Student: The target is a DUF4873 domain-containing protein: MSAPTTPDTPNTTPVVHEPGESYDGPALVGGVEVRVRLRGHFQPIDGLFHWWGRVAADDSLDDGRSGSVVTLRTAYGEAPARLSDRDPWGRFRVSGTGRPPF

The starting antibody Fv, numbered sequentially along each chain, is: VH: EVQLLESGGGLVQPGGSLRLSCAASGFTFSLHDMSWVRQAPGKGLEWVSSISSNGGTTYYADSVKGRFTISRDNSKNTLYLQMNSLRAEDTAVYYCARERVYKTPSDSALDVWGQGTTVTVSS VL: QAVLTQPASLSASPGASASLTCTLRSGLNVGNYSIYWYQQKPGSPPQYLLRYASDSDKQQGSGVPSRFSGSKDASANAGILLISGLQSEDEADYYCMINHNDRSVFGGGTKLTVL

Predicted complex (target, then binder):
């Protein structure tokens, strides 16, 4: 499901947004509102942008999500995100490739 | 606490217009896709319309397409439904609902519902 | 040809289990859809109960007791809501829903009576 045409990207919008190097703020991770801290870099070798980070702990994020792919959405966009490596404090790692959700 | 509160319902004649509002609180409204669902008296649920979180994409049931317009104002945390050319069969309770996406954007629950506002279209 | 078909009514005794079906029309395969379930009591808005896609891909709605669960019957092309340990407060209308062609599609609803 893509955004309507023209202005860009998956989703339009009143302000032209360019992908950032980092993001710290609210997001929906599989529909759960949590704070995330994300960063990324373009890797010339594979020609893809790689992004990764951490998801704040939230009891609504089930253990069954480790290793799964969910939608991560911020105010700037959304992207498929792989959840992994839940730490003892309940925080998941998150990662993806291609256009980032920030 | 997450809440949705609809308003703007009332009695209107066929061919008339009405604008529904849904005030959202307790969550980051601008991150969520939203829907309107209606229920005619004694009948089941009927999806009416949906709008993406940024307002850029809208969808309508065939029964309302061309007559109803969904919109949102993220600065006011408010969802709207403009209903024009109303017909008797539009008589229903109209619910505002929040969408929740789990894995893929086109696959979502309606996880929070408002109390509904009643629209009666009658001569 | 309705996309989703639910029986109009179902009765069961307190303490028993009720199995509510949501059958997809010919041409659709229940294995390709998440099945969403909603409860609606008289005079109240619907309440989200749960989503079921598979045993490894399911979610319970906030505050929904574990005695509500979802499954699928592939041979019947149907989603199933199981309510175990029925209580009088479970008497309600139950709707299934899928997302199909970018639209939310509801079944006609089942009125569950707890006698």
């Amino acid at each position: 499901m893509s955004a309507p045409t023209t202005p860009d990207t998956p989703n339009t919008t009143p302000v032209v947004h360019e992908p950032g190097e980092s993001y710290d703020g609210p997001a929906l991770v599989g529909g759960v509102e949590v704070r995330v801290r994300l960063r990324g870099h373009f890797q010339p070798i594979d020609g893809l942008f790689h992004w990764w980070g951490r998801v704040a702990a939230d009891d609504s994020l089930d253990d069954g999500r480790s290793g799964s792919v969910v939608t991560l959405r911020t105010a700037y966009g959304e992207a498929p995100a792989r959840l992994s490596d839940r730490d003892p404090w309940g925080r998941f790692r998150v990662s993806g490739t291609g256009r980032p959700p920030f | 606490e997450v809440q949705l509160l609809e308003s703007g319902g009332g009695l209107v004649q066929p061919g008339g217009s009405l604008r529904l509002s849904c005030a959202a609180s307790g969550f980051t409204f601008s991150l969520h896709d939203m829907s309107w669902v209606r229920q005619a008296p004694g009948k089941g649920l009927e999806w009416v319309s949906s709008i993406s979180s940024n307002g850029g994409t809208t969808y309508y049931a065939d029964s309302v397409k061309g007559r109803f317009t969904i919109s949102r104002d993220n600065s006011k945390n408010t969802l709207y439904l403009q209903m024009n050319s109303l017909r008797a069969e539009d008589t229903a309770v109209y619910y505002c609902a929040r969408e929740r996406v789990y894995k893929t954007p086109s696959d979502s629950a309606l996880d929070v519902w408002g109390q509904g506002t009643t629209v009666t279209v009658s001569s | 040809q309705a996309v989703l078909t639910q029986p109009a009514s179902l009765s069961a005794s307190p303490g028993a289990s009720a199995s509510l079906t949501c059958t997809l029309r010919s041409g659709l395969n229940v294995g390709n859809y998440s099945i969403y379930w909603y409860q609606q009591k008289p005079g109240s808005p619907p309440q989200y109960l749960l989503r079921y896609a598979s045993d490894s891909d399911k979610q319970q709605g906030s505050g929904v007791p574990s005695r509500f669960s979802g499954s699928k019957d592939a041979s019947a092309n149907a989603g199933i809501l199981l309510i175990s340990g029925l209580q009088s407060e479970d008497e309600a209308d139950y709707y299934c829903m899928i997302n199909h062609n970018d639209r939310s599609v509801f079944g006609g609803g089942t009125k569950l009576t707890v006698l």

Tutor: All structures and binding effects here are model predictions, not experimental findings.

Student: Give me a call on heavy N54->D with heavy Y102->R: keep, cut, or indifferent?

Tutor: Cut; predicted binding worsens. Heavy N54 has no stable contact, while heavy Y102 makes a backbone-to-backbone hydrogen bond with target T71. The variant cannot be placed reliably, so contacts don't reveal which new charge matters.

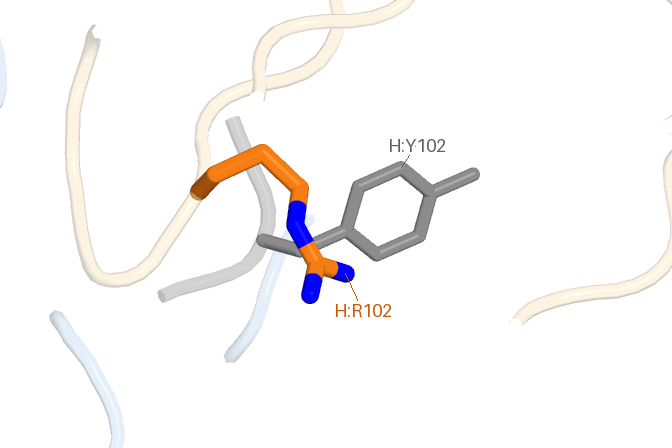
Heavy Y102->R, with the old binder overlaid on the new pose and no target residue near enough to draw; close-ups show old side chains gray, new ones orange and target residues blue. These views use one predicted model apiece and draw its polar contacts as dashes; the text counts only contacts that most of the models share.

Student: How should heavy Y102->F with light D102->N rank against the incumbent?

Tutor: About level in predicted binding, so the starting design stays. Heavy F102 retains the backbone bond to target T71, which needs no hydroxyl, and light N102 grazes target D8. The pose shifts, adding hydrogen bonds from heavy R100 and K103 to the backbones of target G30 and V69, without evident benefit.

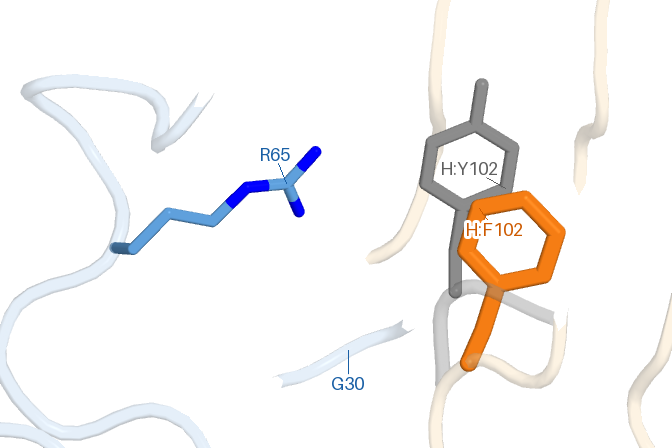
Heavy Y102->F with target G30 and R65.

Student: Is heavy T57->F with heavy Y102->T and light D102->L likely to gain or lose affinity?

Tutor: It is predicted to lose a great deal. Of the original residues, only heavy Y102 holds a steady contact. The new pose is too uncertain to explain the loss.

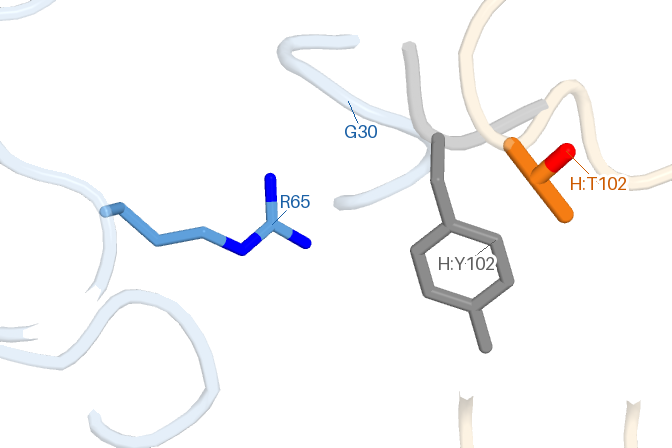
Heavy Y102->T with target G30 and R65.

Student: Is the binder worse after heavy T28->S, S53->E and Y59->E?

Tutor: Yes, it is predicted to bind worse. In the incumbent, heavy T28 hydrogen-bonds to target E33, heavy S53 brushes target R73, and heavy Y59 has no lasting contact. The added negative charge may be unwelcome, but without a dependable pose that is a guess.

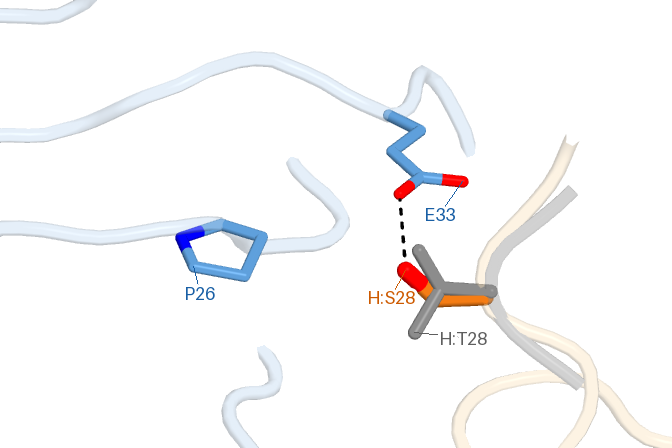
Heavy T28->S with target P26 and E33.

Student: Judge heavy S30->L, H32->Y and Y102->F: does binding drop?

Tutor: No, predicted binding climbs sharply, and this becomes the incumbent. Heavy L30 rests against target A75, where serine had no steady contact. Heavy Y32 keeps histidine's packing against target L28 and adds packing and a hydrogen bond with target E33.

In the shifted pose, heavy L31 also meets target E33, while heavy F102 gives up the bond to target T71 and just skims target G30. The added heavy CDR1 contacts plausibly drive the gain, though no mutation is isolated.

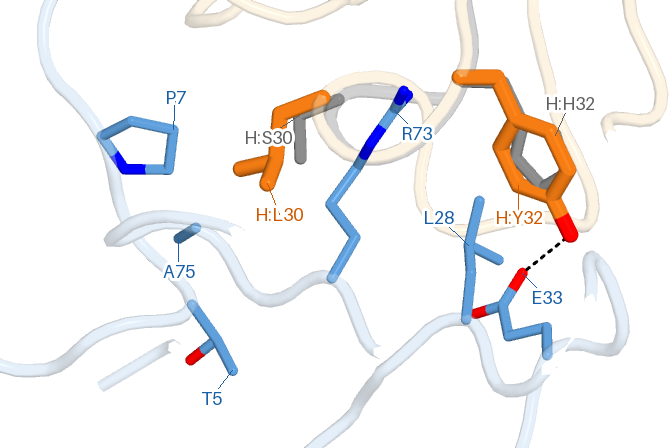
Heavy H32->Y and S30->L with target residues including L28, E33, R73 and A75.

Student: Keep, cut, or indifferent on heavy F27->S with heavy F102->M?

Tutor: Cut; computed binding worsens greatly. Heavy position 27 touches target E33 lightly either way. Heavy M102 loses the faint contact with target G30, and heavy R100 loses its hydrogen bond to the target G31 backbone. The rings may support their own loops, since their direct contacts seem too slight to explain this.

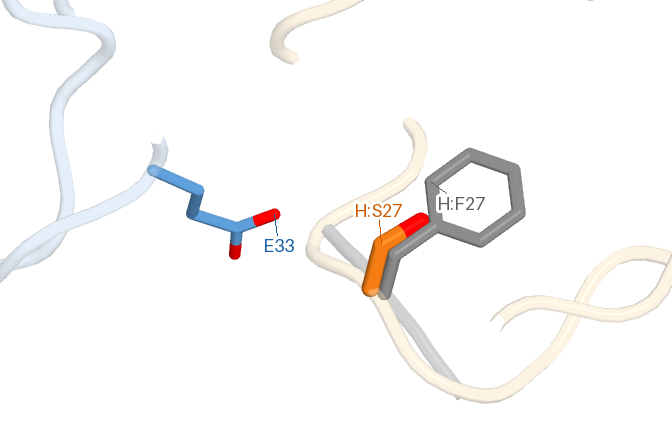
Heavy F27->S with target E33.

Student: Where does heavy R100->N with heavy F102->H rank against the incumbent?

Tutor: Below it in predicted binding. Heavy N100 preserves the packing and hydrogen bond at target G31 while removing a positive charge near target R65. Heavy H102 makes a backbone bond with target T71. That sounds favorable, but the binder adopts a different pose, and these contacts don't explain the loss.

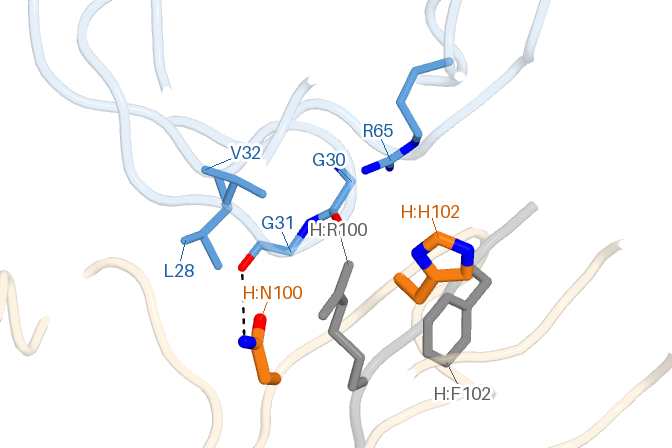
Heavy R100->N and F102->H with target L28, G30, G31, V32 and R65.

Student: Assess heavy V101->Q with light D102->N: likely to gain or lose affinity?

Tutor: It is predicted to gain, and both mutations carry forward. The pose shifts, and heavy Q101 keeps valine's glancing contacts with target G30 and G31 while just reaching target R73. Light position 102 has no stable contact before or after. The longer, polar glutamine may help, but the contact evidence is thin.

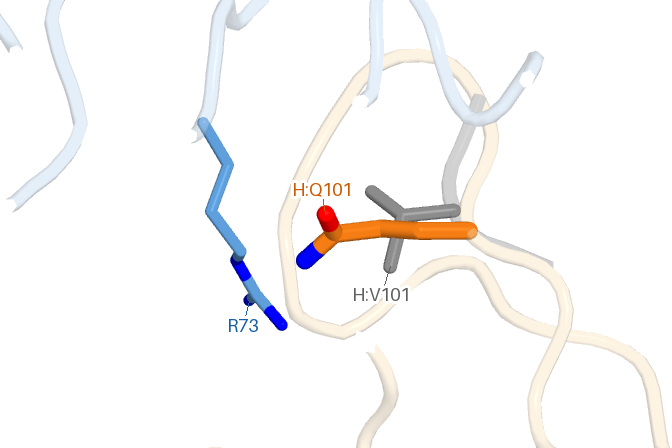
Heavy V101->Q with target R73.

Student: Is it a worse binder than the incumbent after heavy L30->V, Y32->F and S53->T?

Tutor: Yes, it is modelled as worse. Heavy V30 still meets target A75. Heavy F32 packs against target L28 and E33 but lacks the hydroxyl that bonded to the latter, and heavy T53 loses serine's hydrogen bond to target R73. As the pose shifts, heavy L31 trades packing at target E33 for R73. Either missing bond could contribute.

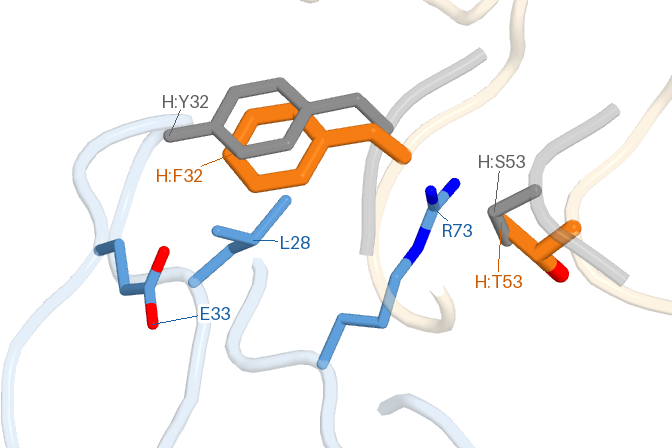
Heavy Y32->F and S53->T with target L28, E33 and R73.

Student: Judge just heavy L30->V and S53->T: does binding drop?

Tutor: Yes, predicted binding drops. The shorter heavy V30 scarcely reaches target A75, and heavy T53 packs against target R73 instead of hydrogen-bonding. This pair is costly even with heavy Y32 intact, so the previous round cannot establish what the tyrosine hydroxyl is worth.

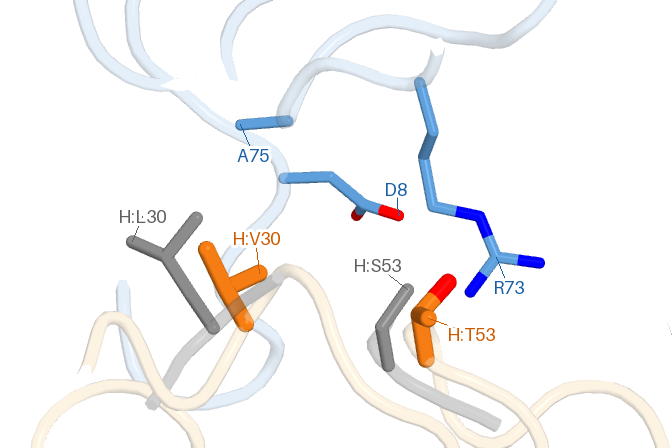
Heavy S53->T and L30->V with target D8, R73 and A75.

Student: Give me a call on heavy Y32->Q, R100->M and P105->G.

Tutor: Cut; predicted binding is far weaker. Heavy Q32 keeps target L28 but loses target E33, as does heavy L31. Heavy M100 loses arginine's bond to the target G30 backbone and only grazes G31, while heavy G105 drops a faint contact with target E78. The shifted pose adds a backbone bond between heavy Q101 and target G31, apparently too little to compensate.

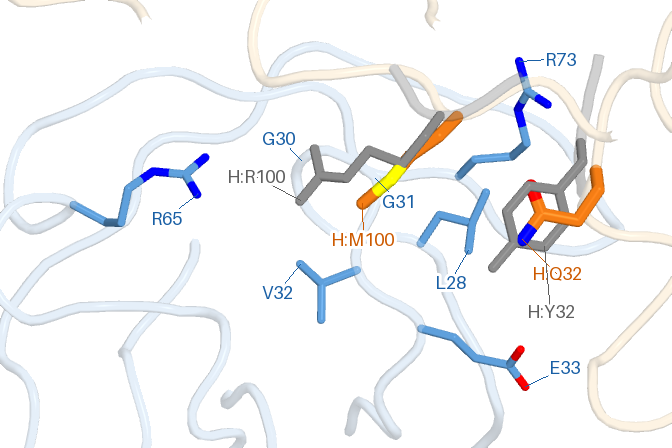
Heavy Y32->Q and R100->M with target residues including L28, G30, G31 and E33.

Student: How should heavy N54->S with heavy Q101->Y be ranked?

Tutor: Above the incumbent in predicted binding, so it takes over. Where glutamine made only glancing contacts, heavy Y101 packs against target L28, G30, G31 and T71 and hydrogen-bonds to the backbones of L28 and T71. Glycines leave the backbone accessible, which probably suits a flat ring with a polar tip. Heavy position 54 still has no steady contact, though its contribution isn't separated.

The pose also shifts. Heavy K103 gains a backbone bond and heavy P105 gains packing, both with target T71. Heavy S53 trades its bond to target R73 for packing, and heavy R100 loses its bond to target G30 and its packing against G31.

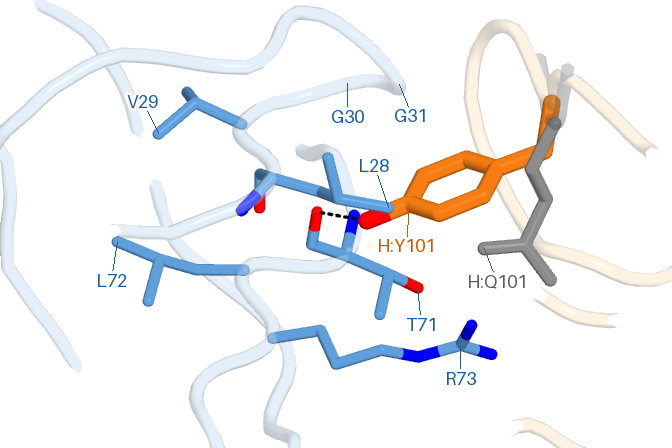
Heavy Q101->Y with target L28, V29, G30, G31, T71, L72 and R73.

Student: Would heavy F27->I with heavy Y32->K likely gain or lose affinity?

Tutor: A large loss is expected. Heavy K32 still lies against target L28 and E33, but tyrosine's hydrogen bond disappears and no salt bridge replaces it. Heavy I27 and L31 lose touch with target E33, and heavy T28 loses its backbone bond there. Heavy L31 also trades target P26 for A75. An opposite charge nearby seems a poor substitute for a well-fitted loop.

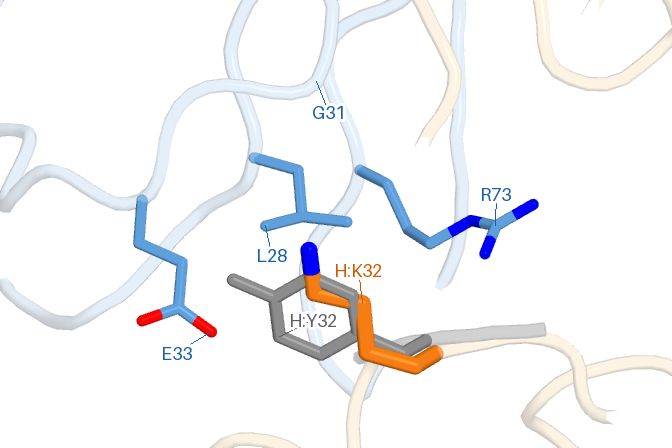
Heavy Y32->K with target L28, G31, E33 and R73.

Student: Is the binder worse after heavy D33->Q and F102->Q?

Tutor: Yes, predicted binding is worse. Heavy D33 forms a salt bridge with target R73, which neutral glutamine merely brushes. Heavy Q102 keeps light contacts with target G30, G31 and R65 but loses V70. The missing charge pair is a likely cost, despite new packing of heavy Y101 against target R73 and heavy K103 against target V70.

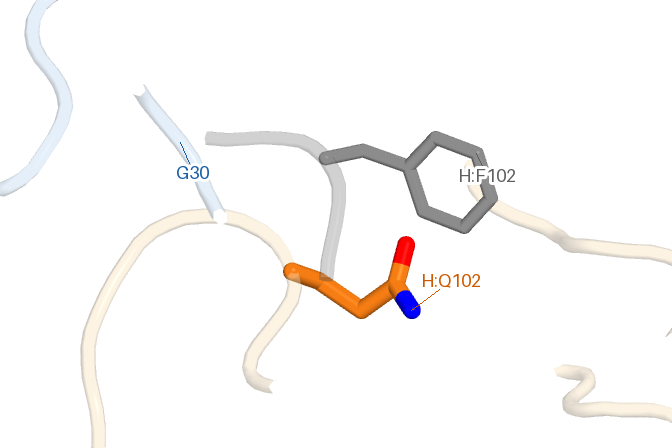
Heavy F102->Q with target G30.

Student: Judge heavy Y32->K, Y101->L and F102->V: does binding drop?

Tutor: Yes, it is predicted to drop steeply. These mutations remove aromatic rings, including the tyrosines that pack against target L28 and bond to target E33 and T71. That may be the cause, but no trustworthy pose shows what the replacements do.

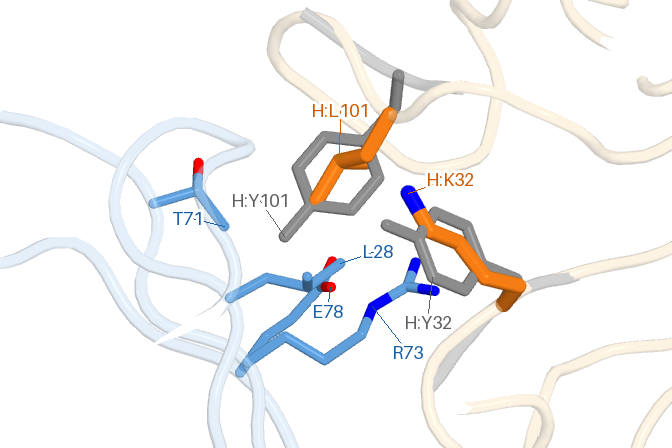
Heavy Y101->L and Y32->K with target L28, T71, R73 and E78, the old binder overlaid on the new pose.

Student: Keep, cut, or indifferent on heavy T28->V, D33->P and F102->Y?

Tutor: Cut; modelled binding is much worse. Heavy V28 packs against target P26 and E33 and keeps the backbone bond, but cannot make threonine's side-chain bond. Heavy P33 forfeits the salt bridge to target R73, and heavy Y102 remains peripheral. In the shifted pose, heavy S53 stops packing against target R73, and heavy L31 trades target E33 for R73. The lost polar contacts probably matter most.

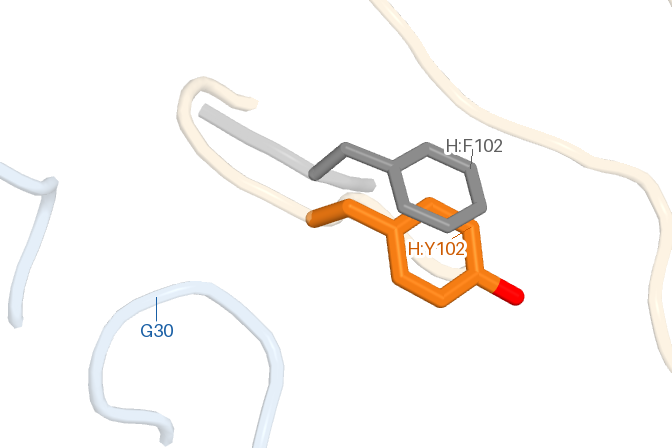
Heavy F102->Y with target G30, the old binder overlaid on the new pose.

Student: How does heavy L31->D with heavy F102->L rank against the incumbent?

Tutor: Far below it in predicted binding. Heavy L31 nestles among target P26, A27, L28, E33 and T74, with a backbone bond to R73. In the variant's different pose, heavy D31 sits against target T97 and heavy L102 grazes target F42. A carboxylate probably fits badly in leucine's largely nonpolar site beside target E33, although both mutations may contribute.

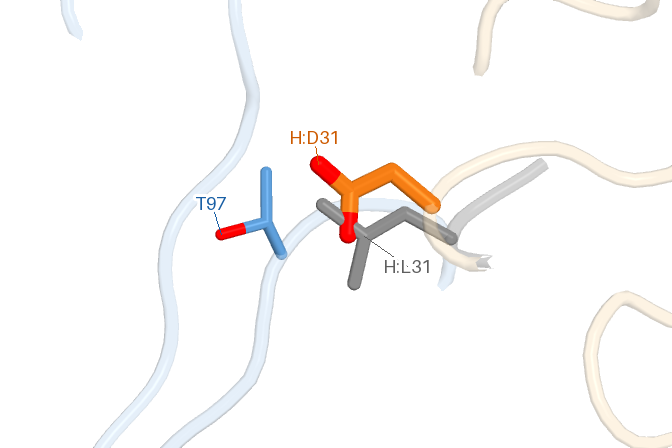
Heavy L31->D with target T97, the old binder overlaid on the new pose.

Student: Which design ranks best overall?

Tutor: The incumbent from the round with heavy N54->S and Q101->Y: VH: EVQLLESGGGLVQPGGSLRLSCAASGFTFLLYDMSWVRQAPGKGLEWVSSISSSGGTTYYADSVKGRFTISRDNSKNTLYLQMNSLRAEDTAVYYCARERYFKTPSDSALDVWGQGTTVTVSS VL: QAVLTQPASLSASPGASASLTCTLRSGLNVGNYSIYWYQQKPGSPPQYLLRYASDSDKQQGSGVPSRFSGSKDASANAGILLISGLQSEDEADYYCMINHNNRSVFGGGTKLTVL

Relative to the start, it carries heavy S30->L, H32->Y, N54->S, V101->Y and Y102->F, plus light D102->N. Its predicted binding is far better, and its interface is modelled with confidence.

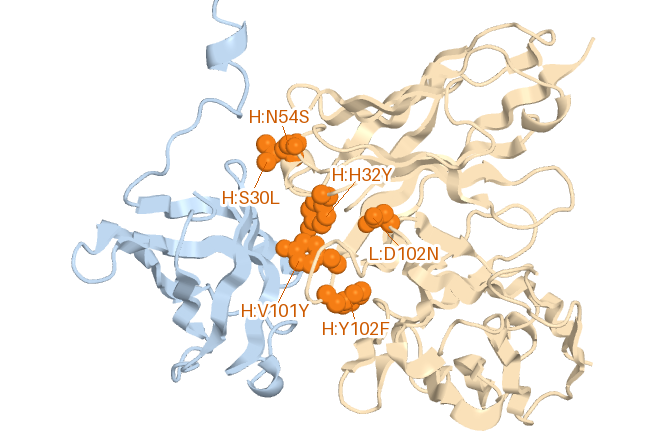
The whole final complex, target pale blue and binder pale orange, with side chains that differ from the start as orange spheres.

Student: What does this target want from a binder?

Tutor: The predictions favor an interface carried by heavy CDR1 and CDR3. In CDR1, that means leucine at heavy 30 to reach target A75, and at heavy 31 to fill the patch around target P26 to L28. Heavy T28 and Y32 offer hydroxyls to target E33, and acidic heavy D33 pairs with target R73, with the small heavy S53 of CDR2 alongside.

In CDR3, they favor tyrosine at heavy 101, lying across target G30 and G31 and bonding to nearby backbone. Heavy R100 bonds to target G31, while heavy K103 and P105 hold target T71. Phenylalanine is the safest choice at heavy 102, though it is never changed alone.

They disfavor variants that put charge at heavy 31 or 32, remove the acid at heavy 33, combine beta-branched residues at heavy 30 and 53, or strip rings from heavy 27, 32 or 101. Because the mutations come in groups, each single-position preference remains an inference.